The target is a NIPSNAP family protein from Nocardioides sp. HM61, or possibly one domain of it. Its binding site combines an exposed strand edge with neighboring helices and loops rich in charged side chains.

The target sequence is: MITCVIDYTIDPAKTADFERFAAEWIRLVNEHGGQHHGYFLPAEGASDRALALFTFPSLARYEEFRALFGEHPEFIAADRIRDESGCVVRYERTFMRPVFAGDSPTA

The starting design, a 90-residue minibinder, is: MSEAEARRLILELVELEVQAGISVNLQAEFASFSDEDLDSVIRAAKRLIRYYEERGDKDSTVATKRVLFVAELLRRRNEEARGGGSSASQ

The predicted pose of the binder on its target:
Amino acid sequence: MITCVIDYTIDPAKTADFERFAAEWIRLVNEHGGQHHGYFLPAEGASDRALALFTFPSLARYEEFRALFGEHPEFIAADRIRDESGCVVRYERTFMRPVFAGDSPTA
Amino acid sequence: MSEAEARRLILELVELEVQAGISVNLQAEFASFSDEDLDSVIRAAKRLIRYYEERGDKDSTVATKRVLFVAELLRRRNEEARGGGSSASQ
Repeated sequence: MITCVIDYTIDPAKTADFERFAAEWIRLVNEHGGQHHGYFLPAEGASDRALALFTFPSLARYEEFRALFGEHPEFIAADRIRDESGCVVRYERTFMRPVFAGDSPTA
Repeated sequence: MSEAEARRLILELVELEVQAGISVNLQAEFASFSDEDLDSVIRAAKRLIRYYEERGDKDSTVATKRVLFVAELLRRRNEEARGGGSSASQ
């Protein structure tokens, strides 16, 4: 299991665009072999930070998913929401090993 | 800027995204670029995309296609701003 953690700095004036971007990526991850844990947007405090987390069975499976980004029309369209609106100021991607309640084998 | 300078810029942006996992707002990065600068970026990006595709480097291909897309977007916006919004296809 490998979890992709994306730390965003967003433009607070463009959160509607960011929410459209997030909705497409949640759907695409869930449809293509991953489990999306959600996008988390500012509620109180800093107005420009967001997080997204999603998990794949392995880094190799994530790499297969990633191969769609430049070729599959829905992935291209999702990235264009970000790039045309400018809603993302910056993001940083980190891969982590998850520990989930109830996901441990019960052997 | 020369095409060689544009190539170096693209390599730096791609390295940030692919190796460091850091992506930046390309519209902001290119905001001060002239039409000639954008044209150089477009030409360099097209060559780099072919280079990466031939080597099967999908991550760098995607990152460079993003550079190309934003450079072309800004180039078109500059043309539209000068044309006053009139249709050019008539």

All structures and binding outcomes here are computed, not measured.

The binder's first strand pairs with target V89, Y91 and R93, while its fourth helix lies across the target's helices. Each step mutates the running best, initially the starting design.

Binder L73, in the fourth helix, rests against target E84. Is L73Y better, worse or the same for binding? Worse, by prediction. The variant has no reliable pose, but a rigid aromatic ring may fit here less easily than leucine.

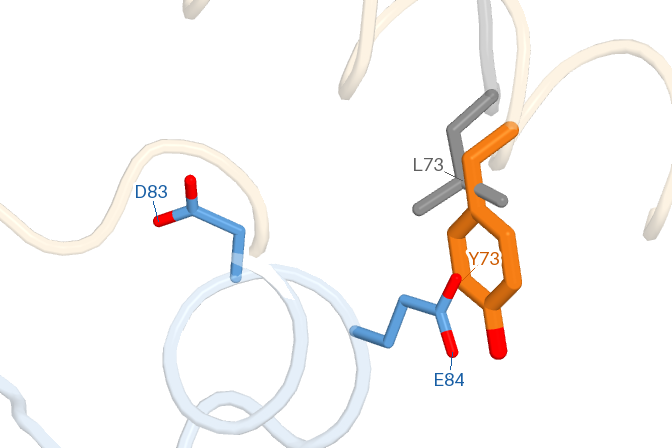
L73Y near target D83 and E84, with the old side chain gray, the new one orange and target residues blue. Dashes in these pictures mark polar contacts in a single prediction; the text counts only contacts that most of the models share.

In the same helix, binder D59 forms a salt bridge with target R66, and binder V70 touches target D83. If we introduce D59S/V70I, does binding go down? Yes, it is predicted to drop. No dependable pose emerges. Serine gives up a charge and isoleucine adds bulk, and this step cannot separate the two.

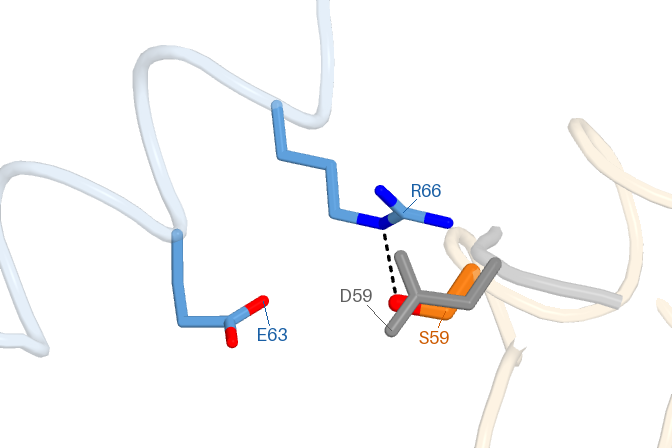
D59S with target E63 and R66.

Binder E17, in the first helix, grazes target Y91 and R93, while binder V24, in the strand, brushes target V89 and R90. Would you expect E17L/V24G to loosen the binder's hold? Yes, the modelled hold loosens greatly. The pose is uncertain. Losing an acid near an arginine could hurt, as could a more flexible strand.

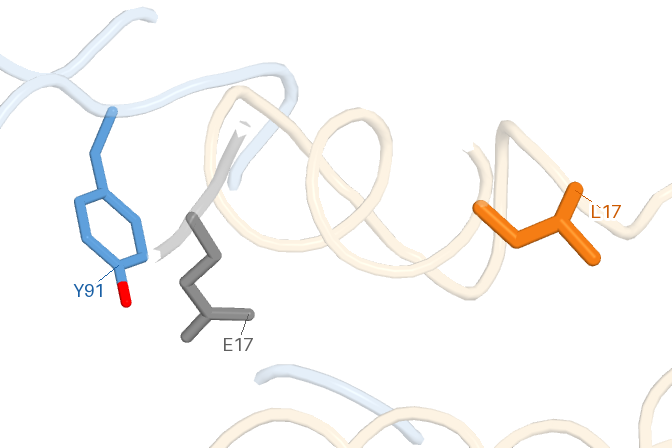
E17L, overlaid on the earlier design's pose, with target Y91.

Binder V70 still sits against target D83. Does V70I alone affect binding? It seems to: predicted binding weakens. There is no trustworthy pose, though space for an extra carbon may be lacking. This mutation could explain the earlier D59S/V70I result, leaving the effect of D59S unknown.

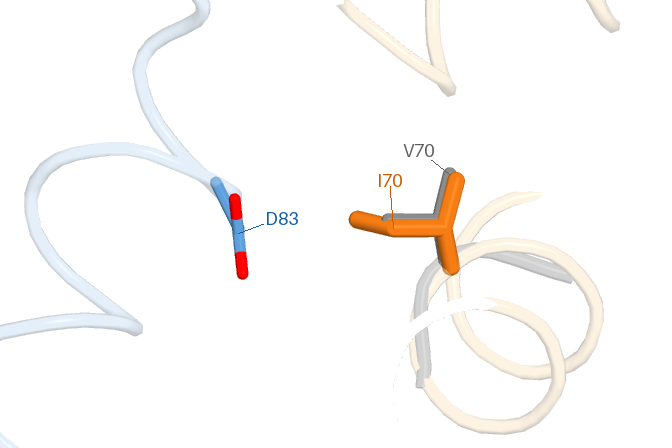
V70I beside target D83.

Binder F69, also in the fourth helix, lies on target R80, D83 and E84. Does F69W improve recognition of the target? Yes, computed recognition improves, giving a new running best. Tryptophan meets the same residues, and its broader ring probably covers more of their carbon-rich stems.

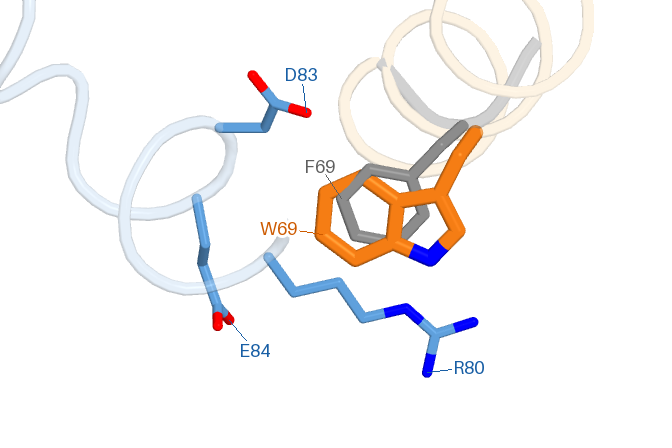
F69W with target R80, D83 and E84.

Binder R66 forms a salt bridge with target D83 and leans on target R82, despite their like charges. If R66H were made, would binding suffer? Yes, severely, the prediction says. The pose is unresolved, but histidine is shorter and mostly neutral, so it probably cannot keep that bridge.

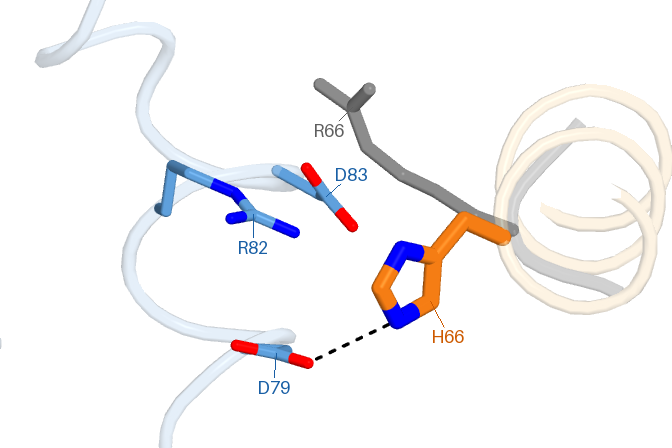
R66H with target D79, R82 and D83.

Binder A88, in the flexible tail, makes no lasting contact with the target. How does A88S compare with the running best? Predicted binding is about the same. Serine stays out of the interface too, and the mutation is not kept.

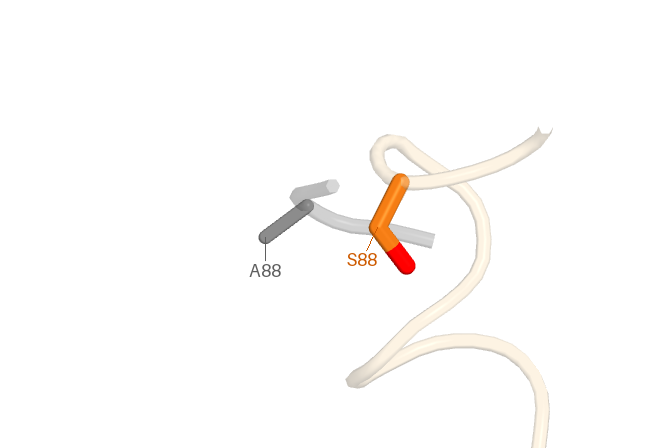
A88S, with the old binder overlaid on the new pose and no target residue close enough to draw.

Binder I22, in the strand, nestles against target R90 and E92. Does binding fall with I22F? Yes, it falls sharply in the model. No convincing pose is found. A bulky ring may keep the two strands from meeting properly.

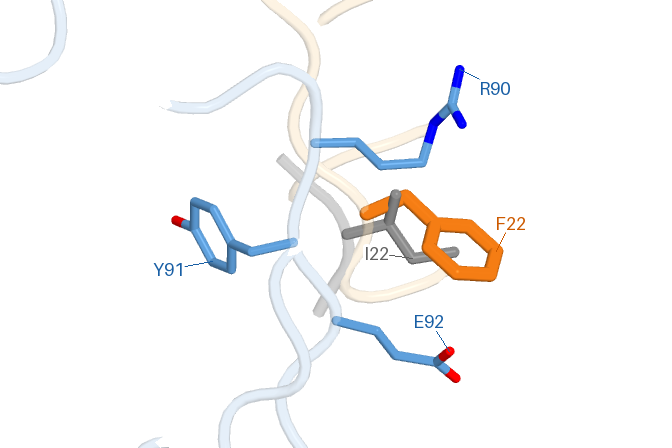
I22F with target R90, Y91 and E92.

Binder K65, in the fourth helix, only skims target G70. Would K65R loosen the grip? No, the predicted grip hardly changes. Arginine offers the same charge and the same faint contact, so the running best keeps lysine.

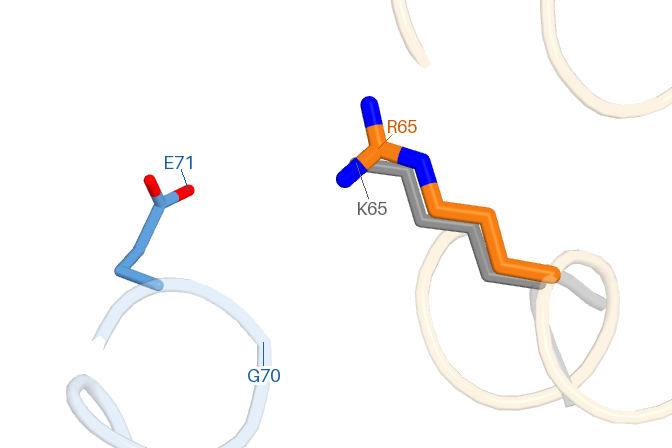
K65R near target G70 and E71.

Nearby, binder V62 fits against target F69 and G70. Does V62L make a difference? It appears to: computed binding weakens. Leucine still meets target F69 but loses G70, and binder R66 comes off target R82. The longer side chain may sit awkwardly against the target's loop.

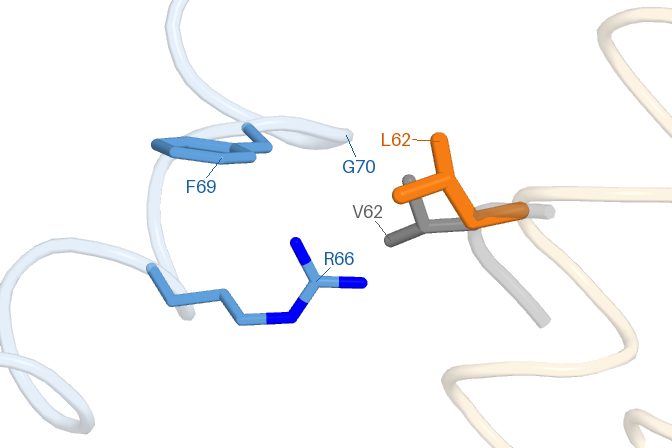
V62L with target R66, F69 and G70.

Binder S23, in the strand, lies against target Y91, and their backbones share a hydrogen bond. Does S23L improve recognition? No, predicted recognition is about level, and serine stays. Leucine keeps those contacts and reaches target R82, while binder R66 loses touch with it, perhaps an even trade.

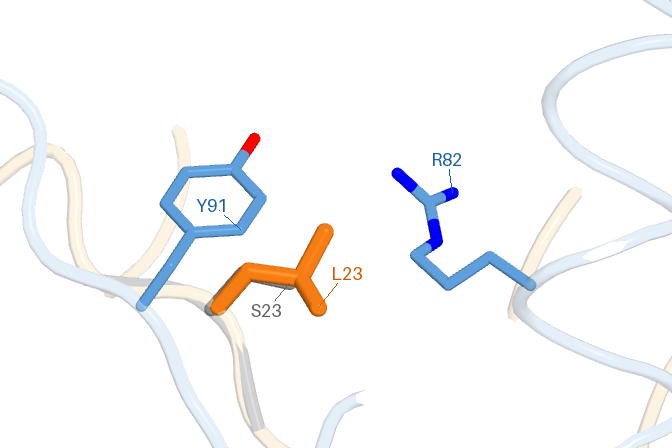
S23L with target R82 and Y91.

If binder S23, with those same contacts to target Y91, were instead changed by S23G, would binding suffer? No, predicted binding improves greatly, and this becomes the running best. The backbone hydrogen bond survives, binder E17 gains a hydrogen bond to Y91, and binder R66 again leaves target R82. Glycine may let Y91 settle where E17 can reach it. Simple crowding is an unlikely explanation, since leucine is tolerated.

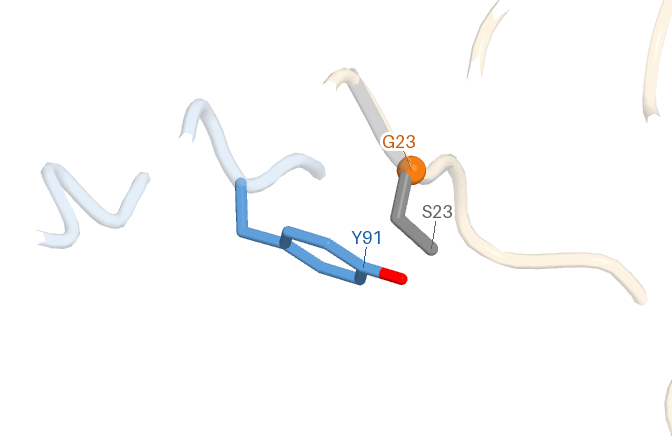
S23G beside target Y91.

Binder V24 makes only glancing contact with target V89 and R90. Is V24L better, worse or the same? About the same, as modelled. Leucine rests more fully on R90, but with no evident benefit, so valine remains.

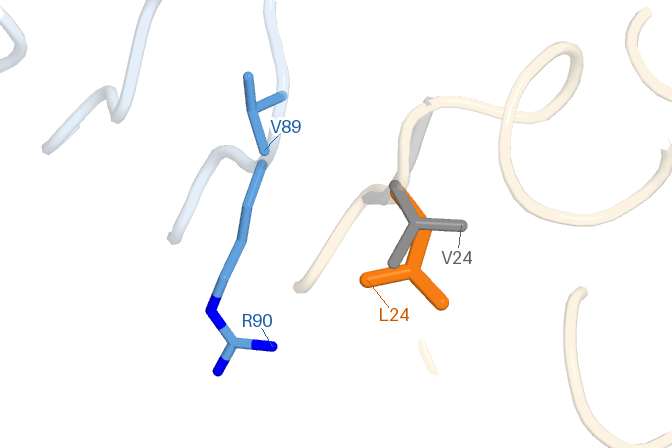
V24L with target V89 and R90.

Binder E17 now hydrogen-bonds to target Y91 and makes a backbone hydrogen bond with R93, while binder V62 touches target F69. If we introduce E17D/V62T, does binding go down? No, it is predicted to rise, and both mutations join the running best. D17 keeps those bonds and adds a salt bridge with R93. T62 touches target F69 and G70 and hydrogen-bonds to the G70 backbone. Binder K65 also bonds to that backbone, and binder K58 meets target A67. Both new side chains plausibly suit their polar partners, but neither can be credited alone.

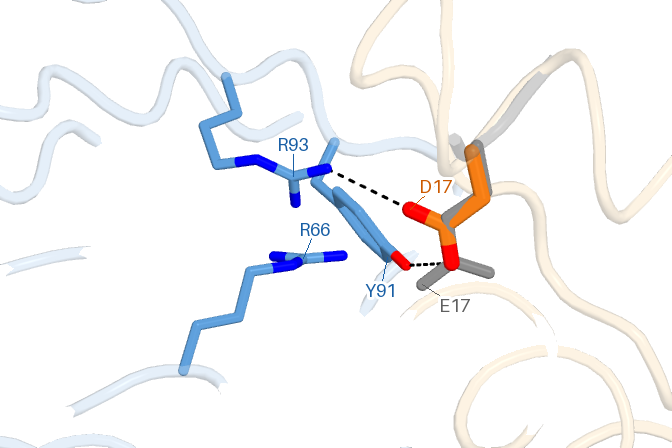
E17D with target R66, Y91 and R93.

Binder I22 currently rests on target E92. Would you expect I22A to loosen the hold? No, the computed hold is about unchanged, and isoleucine is retained. Alanine just brushes target Y91 and E92. Elsewhere, binder D17 gains a salt bridge with target R66, binder K58 presses on target E71, and binder R66 returns to target R82. These gains may offset the lost contact. This position seems to tolerate shrinking better than growing.

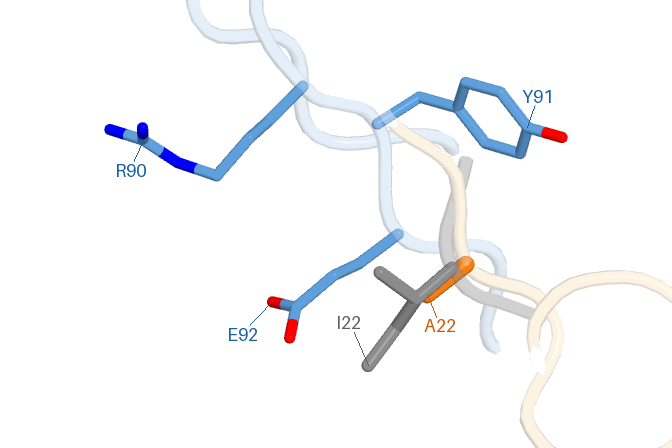
I22A with target R90, Y91 and E92.

Binder V24 still brushes target V89 and R90, and binder R66 bridges to target D83 near R82. Does V24I/R66K affect binding? It seems to: predicted binding weakens. I24 makes the same light contacts. K66 remains near R82 but pairs with target D79 instead of D83. Given the R66H result, losing D83 is the likelier cause, though the two mutations are not separated.

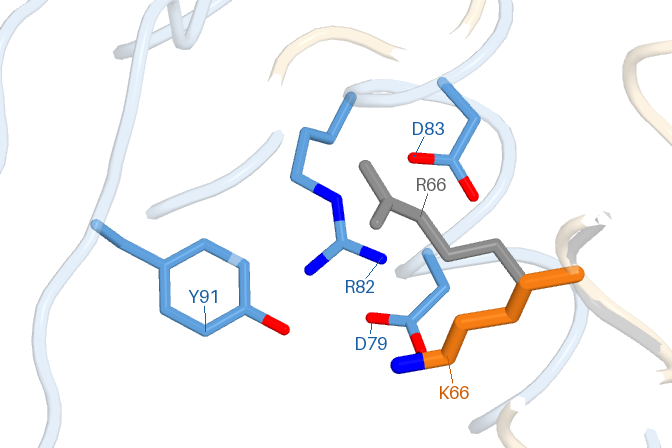
R66K with target D79, R82, D83 and Y91.

The best design overall carries E17D/S23G/V62T/F69W. It has a confident modelled interface and is predicted to bind far better than the starting design.

Its sequence is: MSEAEARRLILELVELDVQAGIGVNLQAEFASFSDEDLDSVIRAAKRLIRYYEERGDKDSTTATKRVLWVAELLRRRNEEARGGGSSASQ

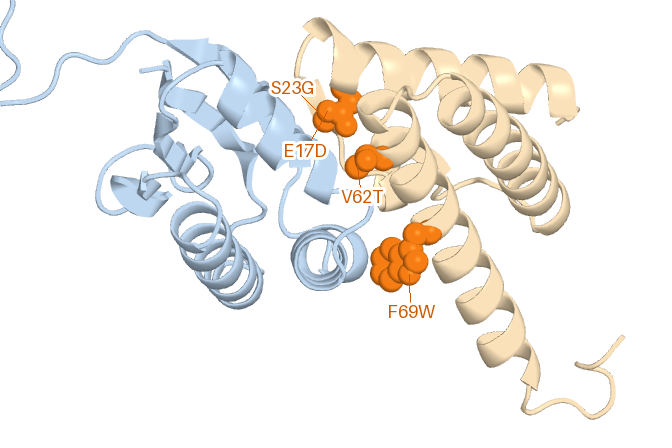
The final complex, with the target pale blue, the binder pale orange and side chains that differ from the start as orange spheres.

The predictions favor a binder that pairs backbone to backbone with the target's strand, using binder positions 21, 23 and 25. Glycine is the best residue tried at binder 23, opposite target Y91. Aspartate at binder 17, reaching target Y91 and R93, and threonine at binder 62, reaching the target G70 backbone, are favored as a pair.

Along the binder's fourth helix, they favor arginine at 66 for target D83, tryptophan at 69 across target R80, D83 and E84, and modest aliphatic side chains at 70 and 73. Binder K58 and D59 supply modelled salt bridges to target E71 and R66, and binder Q27 bonds to the backbone of target D83 and E84, though none is tested alone.

On the binder, the predictions argue against added bulk at 22, 62, 70 and 73, and against replacing R66. Extra hydrophobic contact at 23 or 24 brings no computed gain.